Fitting a minibinder to a plant TIR domain

How can a small protein cover an oily surface without stranding the polar groups around it? This site, on a TIR domain-containing protein from Amygdaloideae, mixes nonpolar side chains from helices and strands with exposed backbone and charged residues. Every structure and effect on binding described here is computed, not measured.

Target: MPPLREKYDVFISFRGEDTRLTFTSHLHAALLREKIETYIDYKLKKGDEIGPALLEAIEKSRLSVIIFTKNYASSTWCLIELVHILKCKKKNGQMVVPIFYDTSPSDVRKQKGSYSDAFAQLENRFKDRMDKVIEWKAALVEATGLCGSDYSNKKG

Starting minibinder: DEKEIIIFLALFASMSKEAFKKFKKAFEKGDYDKAFEFLSKFQSKNFKEREKAFYDLINEAIKKLKGEDQDKFLLSFIKIFLKFAKR

Co-folded model of the target and the binder:
């Protein structure tokens, strides 16, 4: 885990399984070349790595970029990040940029396709904490609402 | 053509014929830094009101642009977004 800086320009929320070696690493390298202070956690460690440092990095970032991909919702870490990013937007006015990479905004918003599969597993895994699953679904709805159109429904 | 939707969203976001013309010229040459700089100069005061249009623009660019063009466009867009971000 990199040392926590006092401030970051950009926090990147992504599913490493989907984009670690492709889209996200290219974006990260480009940001570094431009000397844009970026927090990115590739989540290569297991266990209790979701901690205050990650949440604090989100709070100390001017902009959070969320890269929604096929397997984003299969990671509770990603969903926990998403909830916190949206709280920081509401509380502190930080900017949030949702990116849909090879993934329909409609599938994210309505939990269809791979998102349906992910939530079927989450609902089974969190039977005693369905309040968390409801919160995660609501966060996906909120994040997709930041965009002006639902590409599958052609909303303007 | 694939870039037409990006140009259309930029027109909608710009609200200025001058800014749009400069954006389009630079964008067609692949100079994304300059394209977004022109667009941002004419819209800086109204960014909050046009924020959704900018999100739609970046997502259409990611869908339509490939390879290095996609990377350059995204970087340029983030740089412009940071100009408007809270310090």
């Amino acid at each position: 885990m990199p040392p926590l800086r006092e401030k970051y320009d950009v926090f990147i929320s992504f599913r490493g399984e989907d984009t670690r070696l492709t889209f996200t690493s290219h974006l990260h390298a480009a940001l570094l070349r431009e000397k844009i202070e970026t927090y990115i956690d590739y989540k290569l460690k297991k266990g209790d790595e979701i901690g205050p440092a990650l949440l604090e990095a989100i709070e100390k970032s001017r902009l959070s970029v969320i890269i929604f991909t096929k397997n984003y919702a299969s990671s509770t870490w990603c969903l926990i990040e998403l909830v916190h990013i949206l709280k920081c937007k509401k509380k502190n006015g930080q900017m949030v940029v949702p990116i849909f990479y090879d993934t329909s905004p409609s599938d994210v918003r309505k939990q269809k396709g791979s998102y349906s599969d992910a939530f079927a597993q989450l609902e089974n895994r969190f039977k005693d904490r369905m309040d968390k699953v409801i919160e995660w679904k609501a966060a996906l709805v909120e994040a997709t609402g930041l965009c002006g159109s639902d590409y599958s429904n052609k909303k303007g | 053509d694939e870039k037409e939707i990006i140009i259309f969203l930029a027109l909608f976001a710009s609200m200025s014929k001058e800014a749009f013309k400069k954006f389009k010229k630079a964008f067609e040459k692949g100079d994304y830094d300059k394209a977004f700089e022109f667009l941002s100069k004419f819209q800086s005061k109204n960014f909050k009101e046009r924020e959704k249009a900018f999100y739609d623009l970046i997502n259409e660019a990611i869908k339509k642009l490939k390879g290095e063009d996609q990377d350059k466009f995204l970087l340029s867009f983030i740089k412009i977004f940071l100009k408007f971000a809270k310090r």

The 87-residue binder meets the site mainly through helices 4 and 5 and its tail. Each candidate is compared with the template, the best design so far. Residues belong to the binder unless assigned to the target.

Q: Would F12->Q make this binder worse or better at binding?

A: Better, by prediction, and it becomes the template. Neither side chain at this helix 1 position touches the target steadily, so the effect is probably indirect. Elsewhere, I58 replaces L74 against target I99, and R87 reaches target R62.

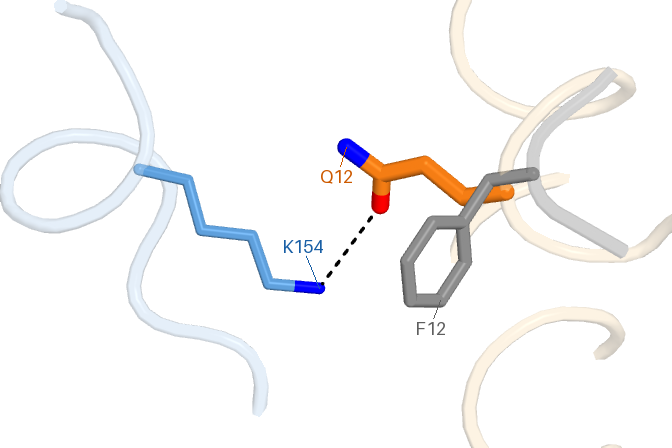
F12->Q near target K154, with the old side chain gray, the new one orange and the target's residues blue. Dashes in these pictures mark polar contacts in a single prediction; some don't hold up in repeat predictions, and the text doesn't count them.

Q: Is F77->H a help, a hindrance or neither?

A: A large predicted hindrance. In helix 5, F77 lies against target V97. Histidine instead hydrogen bonds to target S149, the pose shifts, and Y55 leaves target V97 and P98. The new bond seems a poor trade for nonpolar packing.

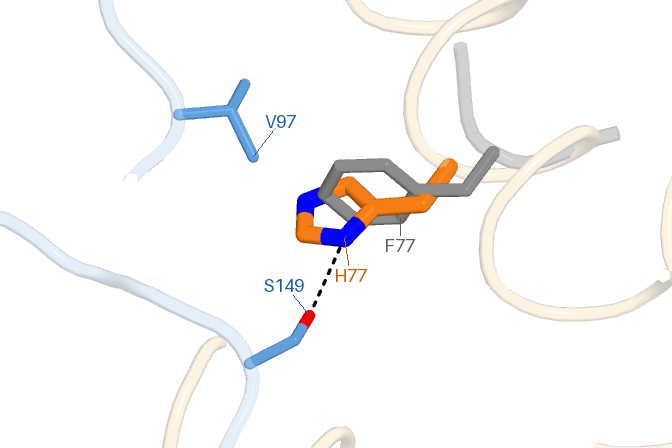
F77->H with target V97 and S149.

Q: With F81->N, would the complex be more or less stable?

A: Much less stable, as modelled. F81, also in helix 5, covers target M95 and V97. Asparagine reaches both, plus target L63, but burying an amide among oily side chains probably costs hydration with little in return.

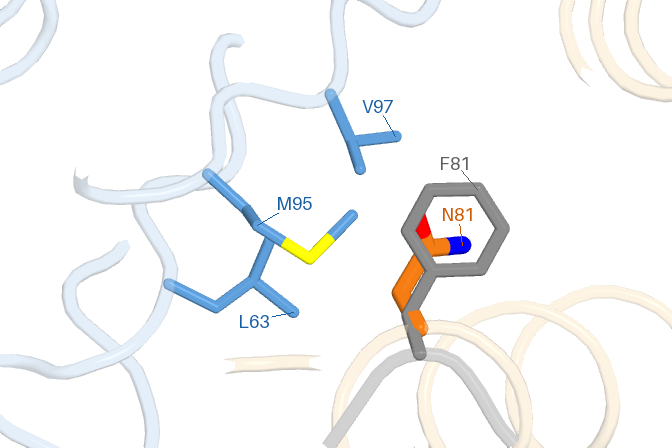
F81->N with target L63, M95 and V97.

Q: Would K48->D/L75->V/F77->H make binding worse or better?

A: Far worse, by prediction. Position 48 in helix 4 has no steady contact either way, and V75 keeps leucine's partners, target A30, L31 and E34. H77 loses target V97 and gains nothing. That mutation was damaging alone, so it may account for the drop.

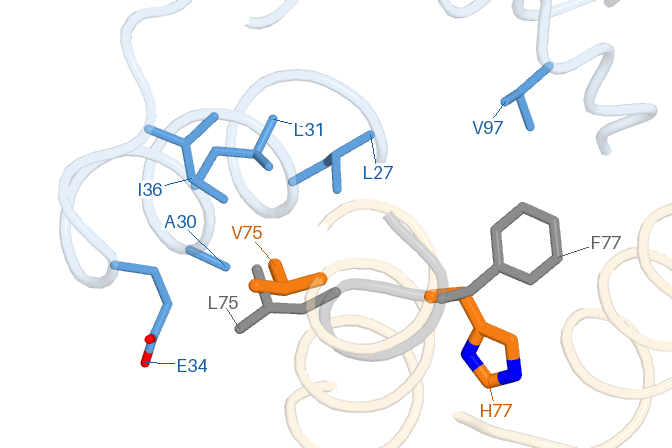
L75->V/F77->H with target L27, A30, L31, E34, I36 and V97.

Q: What is the verdict on A61->M?

A: A predicted hindrance. Neither residue at this helix 4 position makes steady target contact, so the cause is unclear. The larger side chain may disturb the binder's seating, since K86 loses its hydrogen bond to the backbone of target N92.

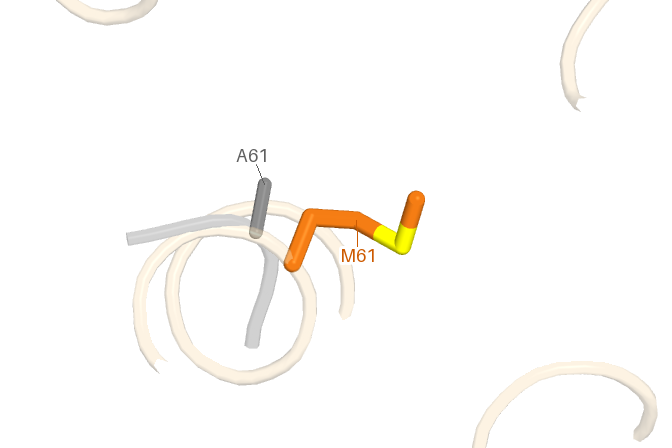
A61->M, with no target residue close enough to be drawn.

Q: Would K79->I leave the complex more or less stable?

A: Much less stable in the model. K79, in helix 5, forms a salt bridge with target E34. Isoleucine touches target A30, L31 and E34 but cannot pair with a charge, and the pose shifts. The salt bridge probably helps position this helix.

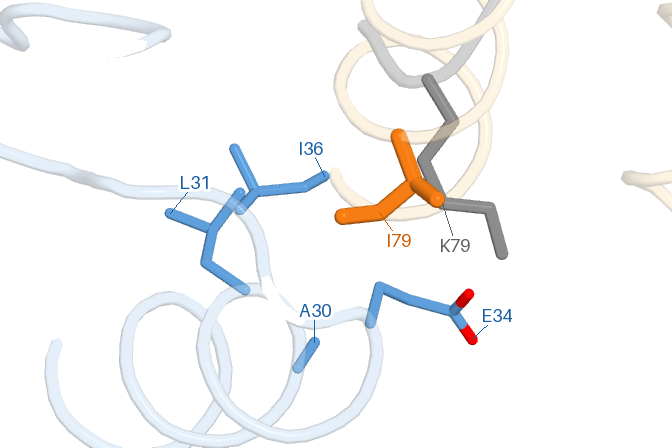
K79->I with target A30, L31, E34 and I36, the old binder laid onto the new pose.

Q: Would the binder do worse or better with F8->W/K24->L/D71->V?

A: Worse, by prediction. W8 in helix 1 gains a contact with target K154, while position 24 in helix 2 stays out of contact. In helix 5, D71 only grazes target H26, whereas valine nestles against target F23, H26 and L27. That looks suitable, but the three effects cannot be separated.

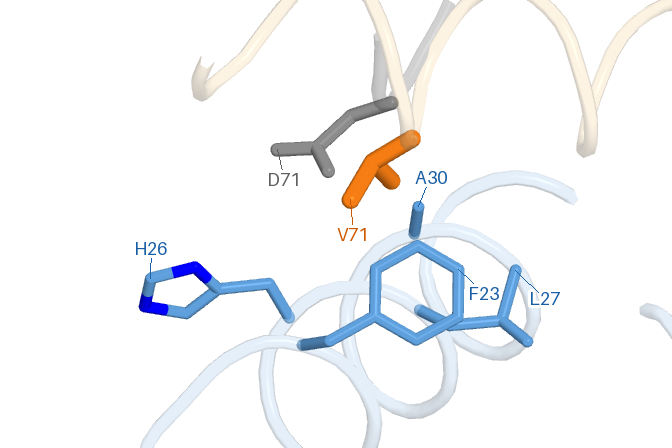
D71->V with target F23, H26, L27 and A30.

Q: Does Q12->L/E51->W/L74->W help or hinder?

A: It is predicted to hinder greatly, and no reliable bound arrangement emerges. In the template, Q12 makes no steady contact, E51 in helix 4 brushes target K89 and V96, and L74 in helix 5 sits on target F23 and L27. Either tryptophan might crowd the interface, but neither is tested alone.

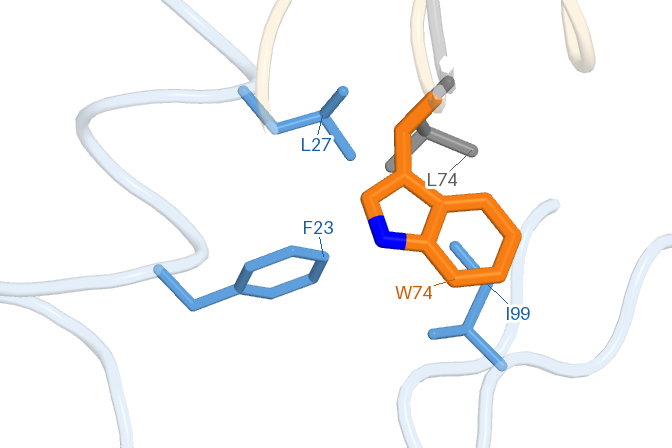
L74->W with target F23, L27 and I99.

Q: If F8->W/Y55->N/I62->F went in, how stable would the complex be?

A: Much less stable, as computed. In helix 4, Y55 hydrogen bonds to the backbone of target V96 and rests on target V97, P98 and L146. Asparagine keeps P98 and bonds to the L146 backbone instead. F62 retains isoleucine's partners, target F23, I99 and Y101, and W8 has no steady contact. Losing tyrosine is a plausible cause, though not isolated here.

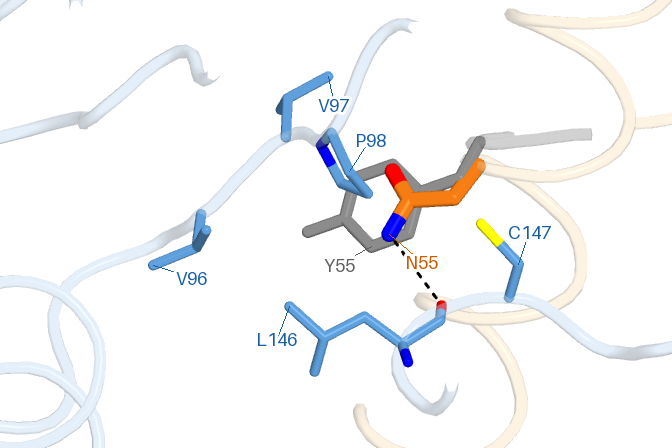
Y55->N with target V96, V97, P98, L146 and C147.

Q: Would E60->K make binding worse or better?

A: Worse, by prediction. E60 in helix 4 merely skims target Y151, and lysine holds no contact. F77 also leaves target V97, but the local contacts do not explain why reversing the charge hurts.

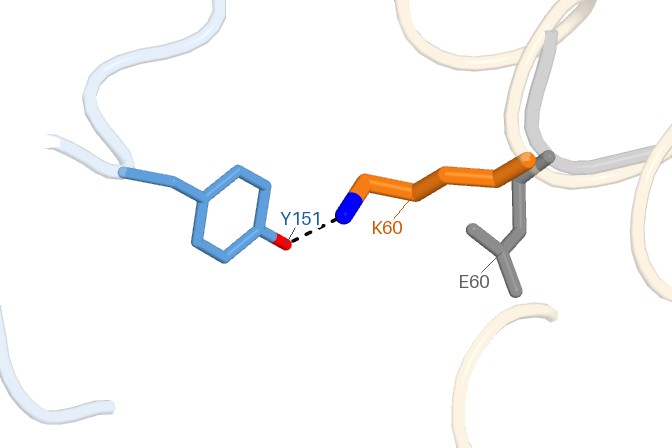
E60->K with target Y151.

Q: Is D71->V/F81->V/R87->M a help or a hindrance?

A: A predicted help, and all three enter the template. V71 again settles on target F23, H26 and L27. V81 trades target V97 for L63 while keeping M95, and unlike asparagine it is nonpolar. At the tail, methionine removes a positive charge beside target R62, and its backbone hydrogen bonds to target K7. Each could contribute, but none earns sole credit.

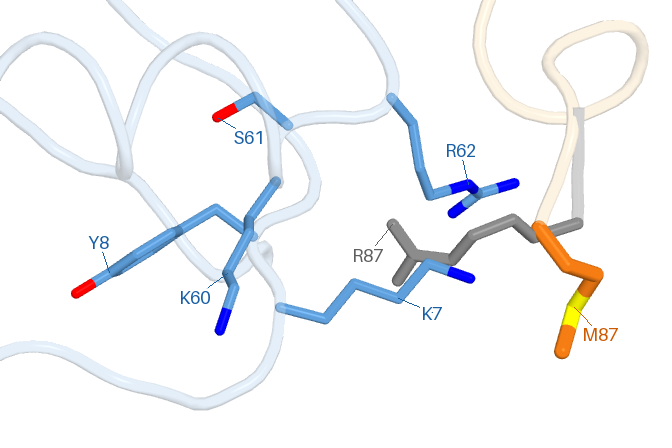
R87->M with target K7, Y8, K60, S61 and R62.

Q: Would S14->G/S44->A/I62->F make the complex more or less stable?

A: More stable in the model, so these are carried forward too. Position 14, in a loop, and position 44, in helix 4, make no steady target contact. In this template I62 touches target F23 and Y101, and phenylalanine adds target I99. A broad ring may suit this aromatic patch, although the gain belongs to the set.

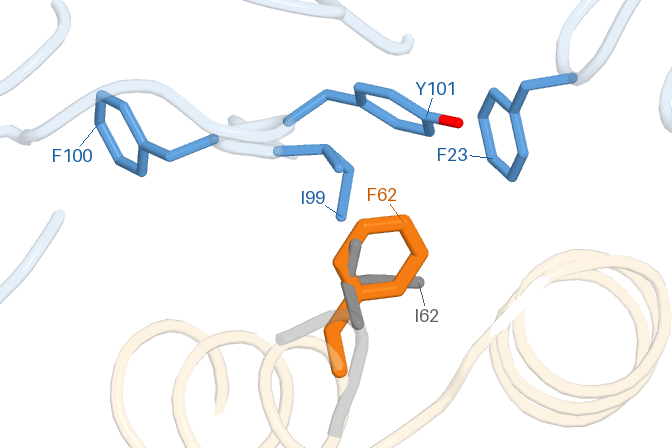
I62->F with target F23, I99, F100 and Y101.

Q: Would V81->Y give a worse or better binder?

A: Worse, by prediction. Valine now touches only target M95, and tyrosine adds target L63 and V97. However, F8 and L9 leave target Y151, and K86 loses its backbone hydrogen bond to target R62. As with asparagine, a polar group may be unwelcome here, and bulk could also matter.

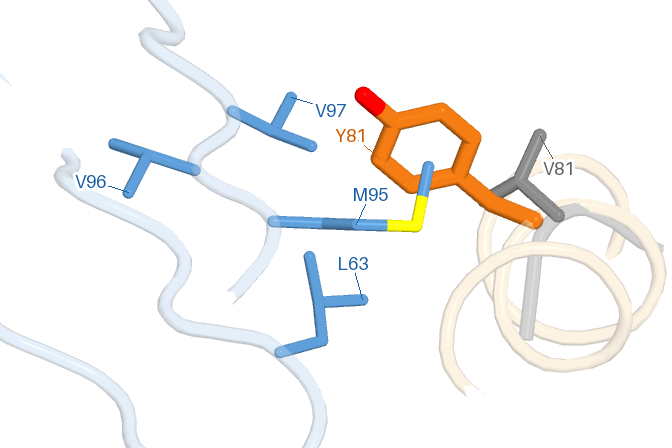
V81->Y with target L63, M95, V96 and V97.

Q: What is the verdict on A85->W?

A: A predicted hindrance. A85, in the tail loop, tucks against target R62. Tryptophan lies on target M95 instead, K86 loses its backbone bond to target R62, and L82 leaves target V10. The large ring probably displaces the tail.

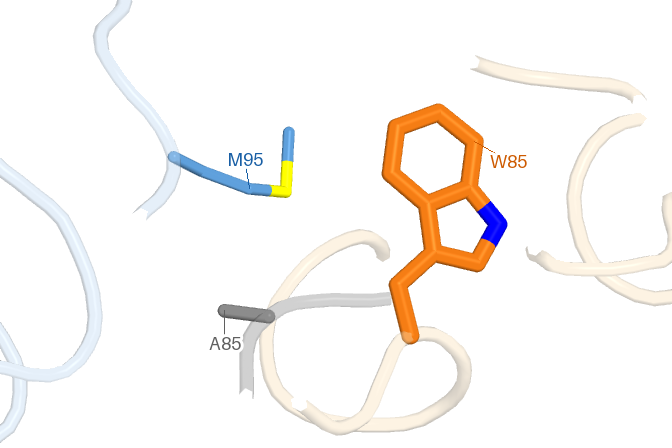
A85->W with target M95, the old binder laid onto the new pose.

Q: With K24->L/S40->E/L74->A, is the complex more or less stable?

A: Less stable, as modelled. Positions 24 and 40, in helices 2 and 3, have no steady target contact. L74 spans target F23, L27 and I99, while alanine reaches only F23. An underfilled hydrophobic patch is a likely cause, though the other mutations may contribute.

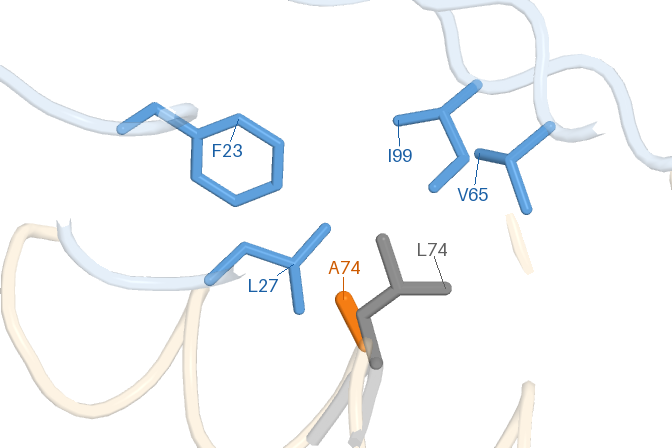
L74->A with target F23, L27, V65 and I99.

Q: Would Y55->N alone make binding worse or better?

A: Worse, by prediction. Asparagine hydrogen bonds to the backbone of target L146 but gives up tyrosine's bond to target V96 and its packing on target V97, P98 and L146. Tyrosine appears valuable because it supplies both a nonpolar ring and a well-placed hydroxyl.

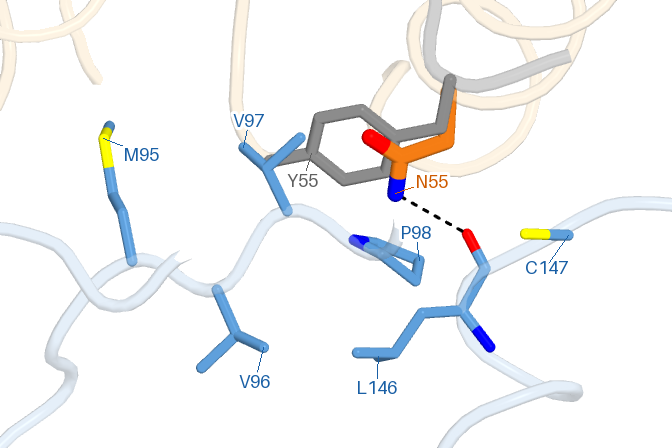
Y55->N with target M95, V96, V97, P98, L146 and C147.

The best design overall carries F12->Q/S14->G/S44->A/I62->F/D71->V/F81->V/R87->M. It is predicted to bind far better than the start, with a confidently modelled interface.

Final minibinder: DEKEIIIFLALQAGMSKEAFKKFKKAFEKGDYDKAFEFLSKFQAKNFKEREKAFYDLINEAFKKLKGEDQVKFLLSFIKIVLKFAKM

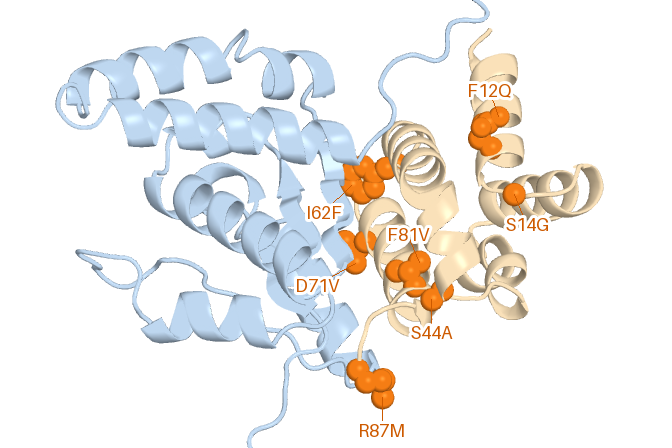
The whole final complex, with the target pale blue, the binder pale orange and side chains that differ from the start as orange spheres.

For this target, the predictions favor a nonpolar face on helix 5. V71, L74, L75 and I78 cover the target helix running through F23, L27 and L31, while F77 and V81 meet target V97 and M95, and L82 lies against target V10, I36 and L63. In helix 4, F62 fits against target F23, I99 and Y101, although the support for F62, V71 and V81 comes only from combined mutations.

The predictions also favor polar groups with definite partners: tyrosine at 55 for the backbone of target V96, and lysine at 79 for target E34. D56 and N59, never varied, add hydrogen bonds to the target's backbone. Near target R62, the preferred tail is small at 85 and possibly uncharged at 87. They disfavor polar side chains at 77 and 81, bulk at 61 and 85, lysine at 60, and probably a side chain much larger or smaller than leucine at 74.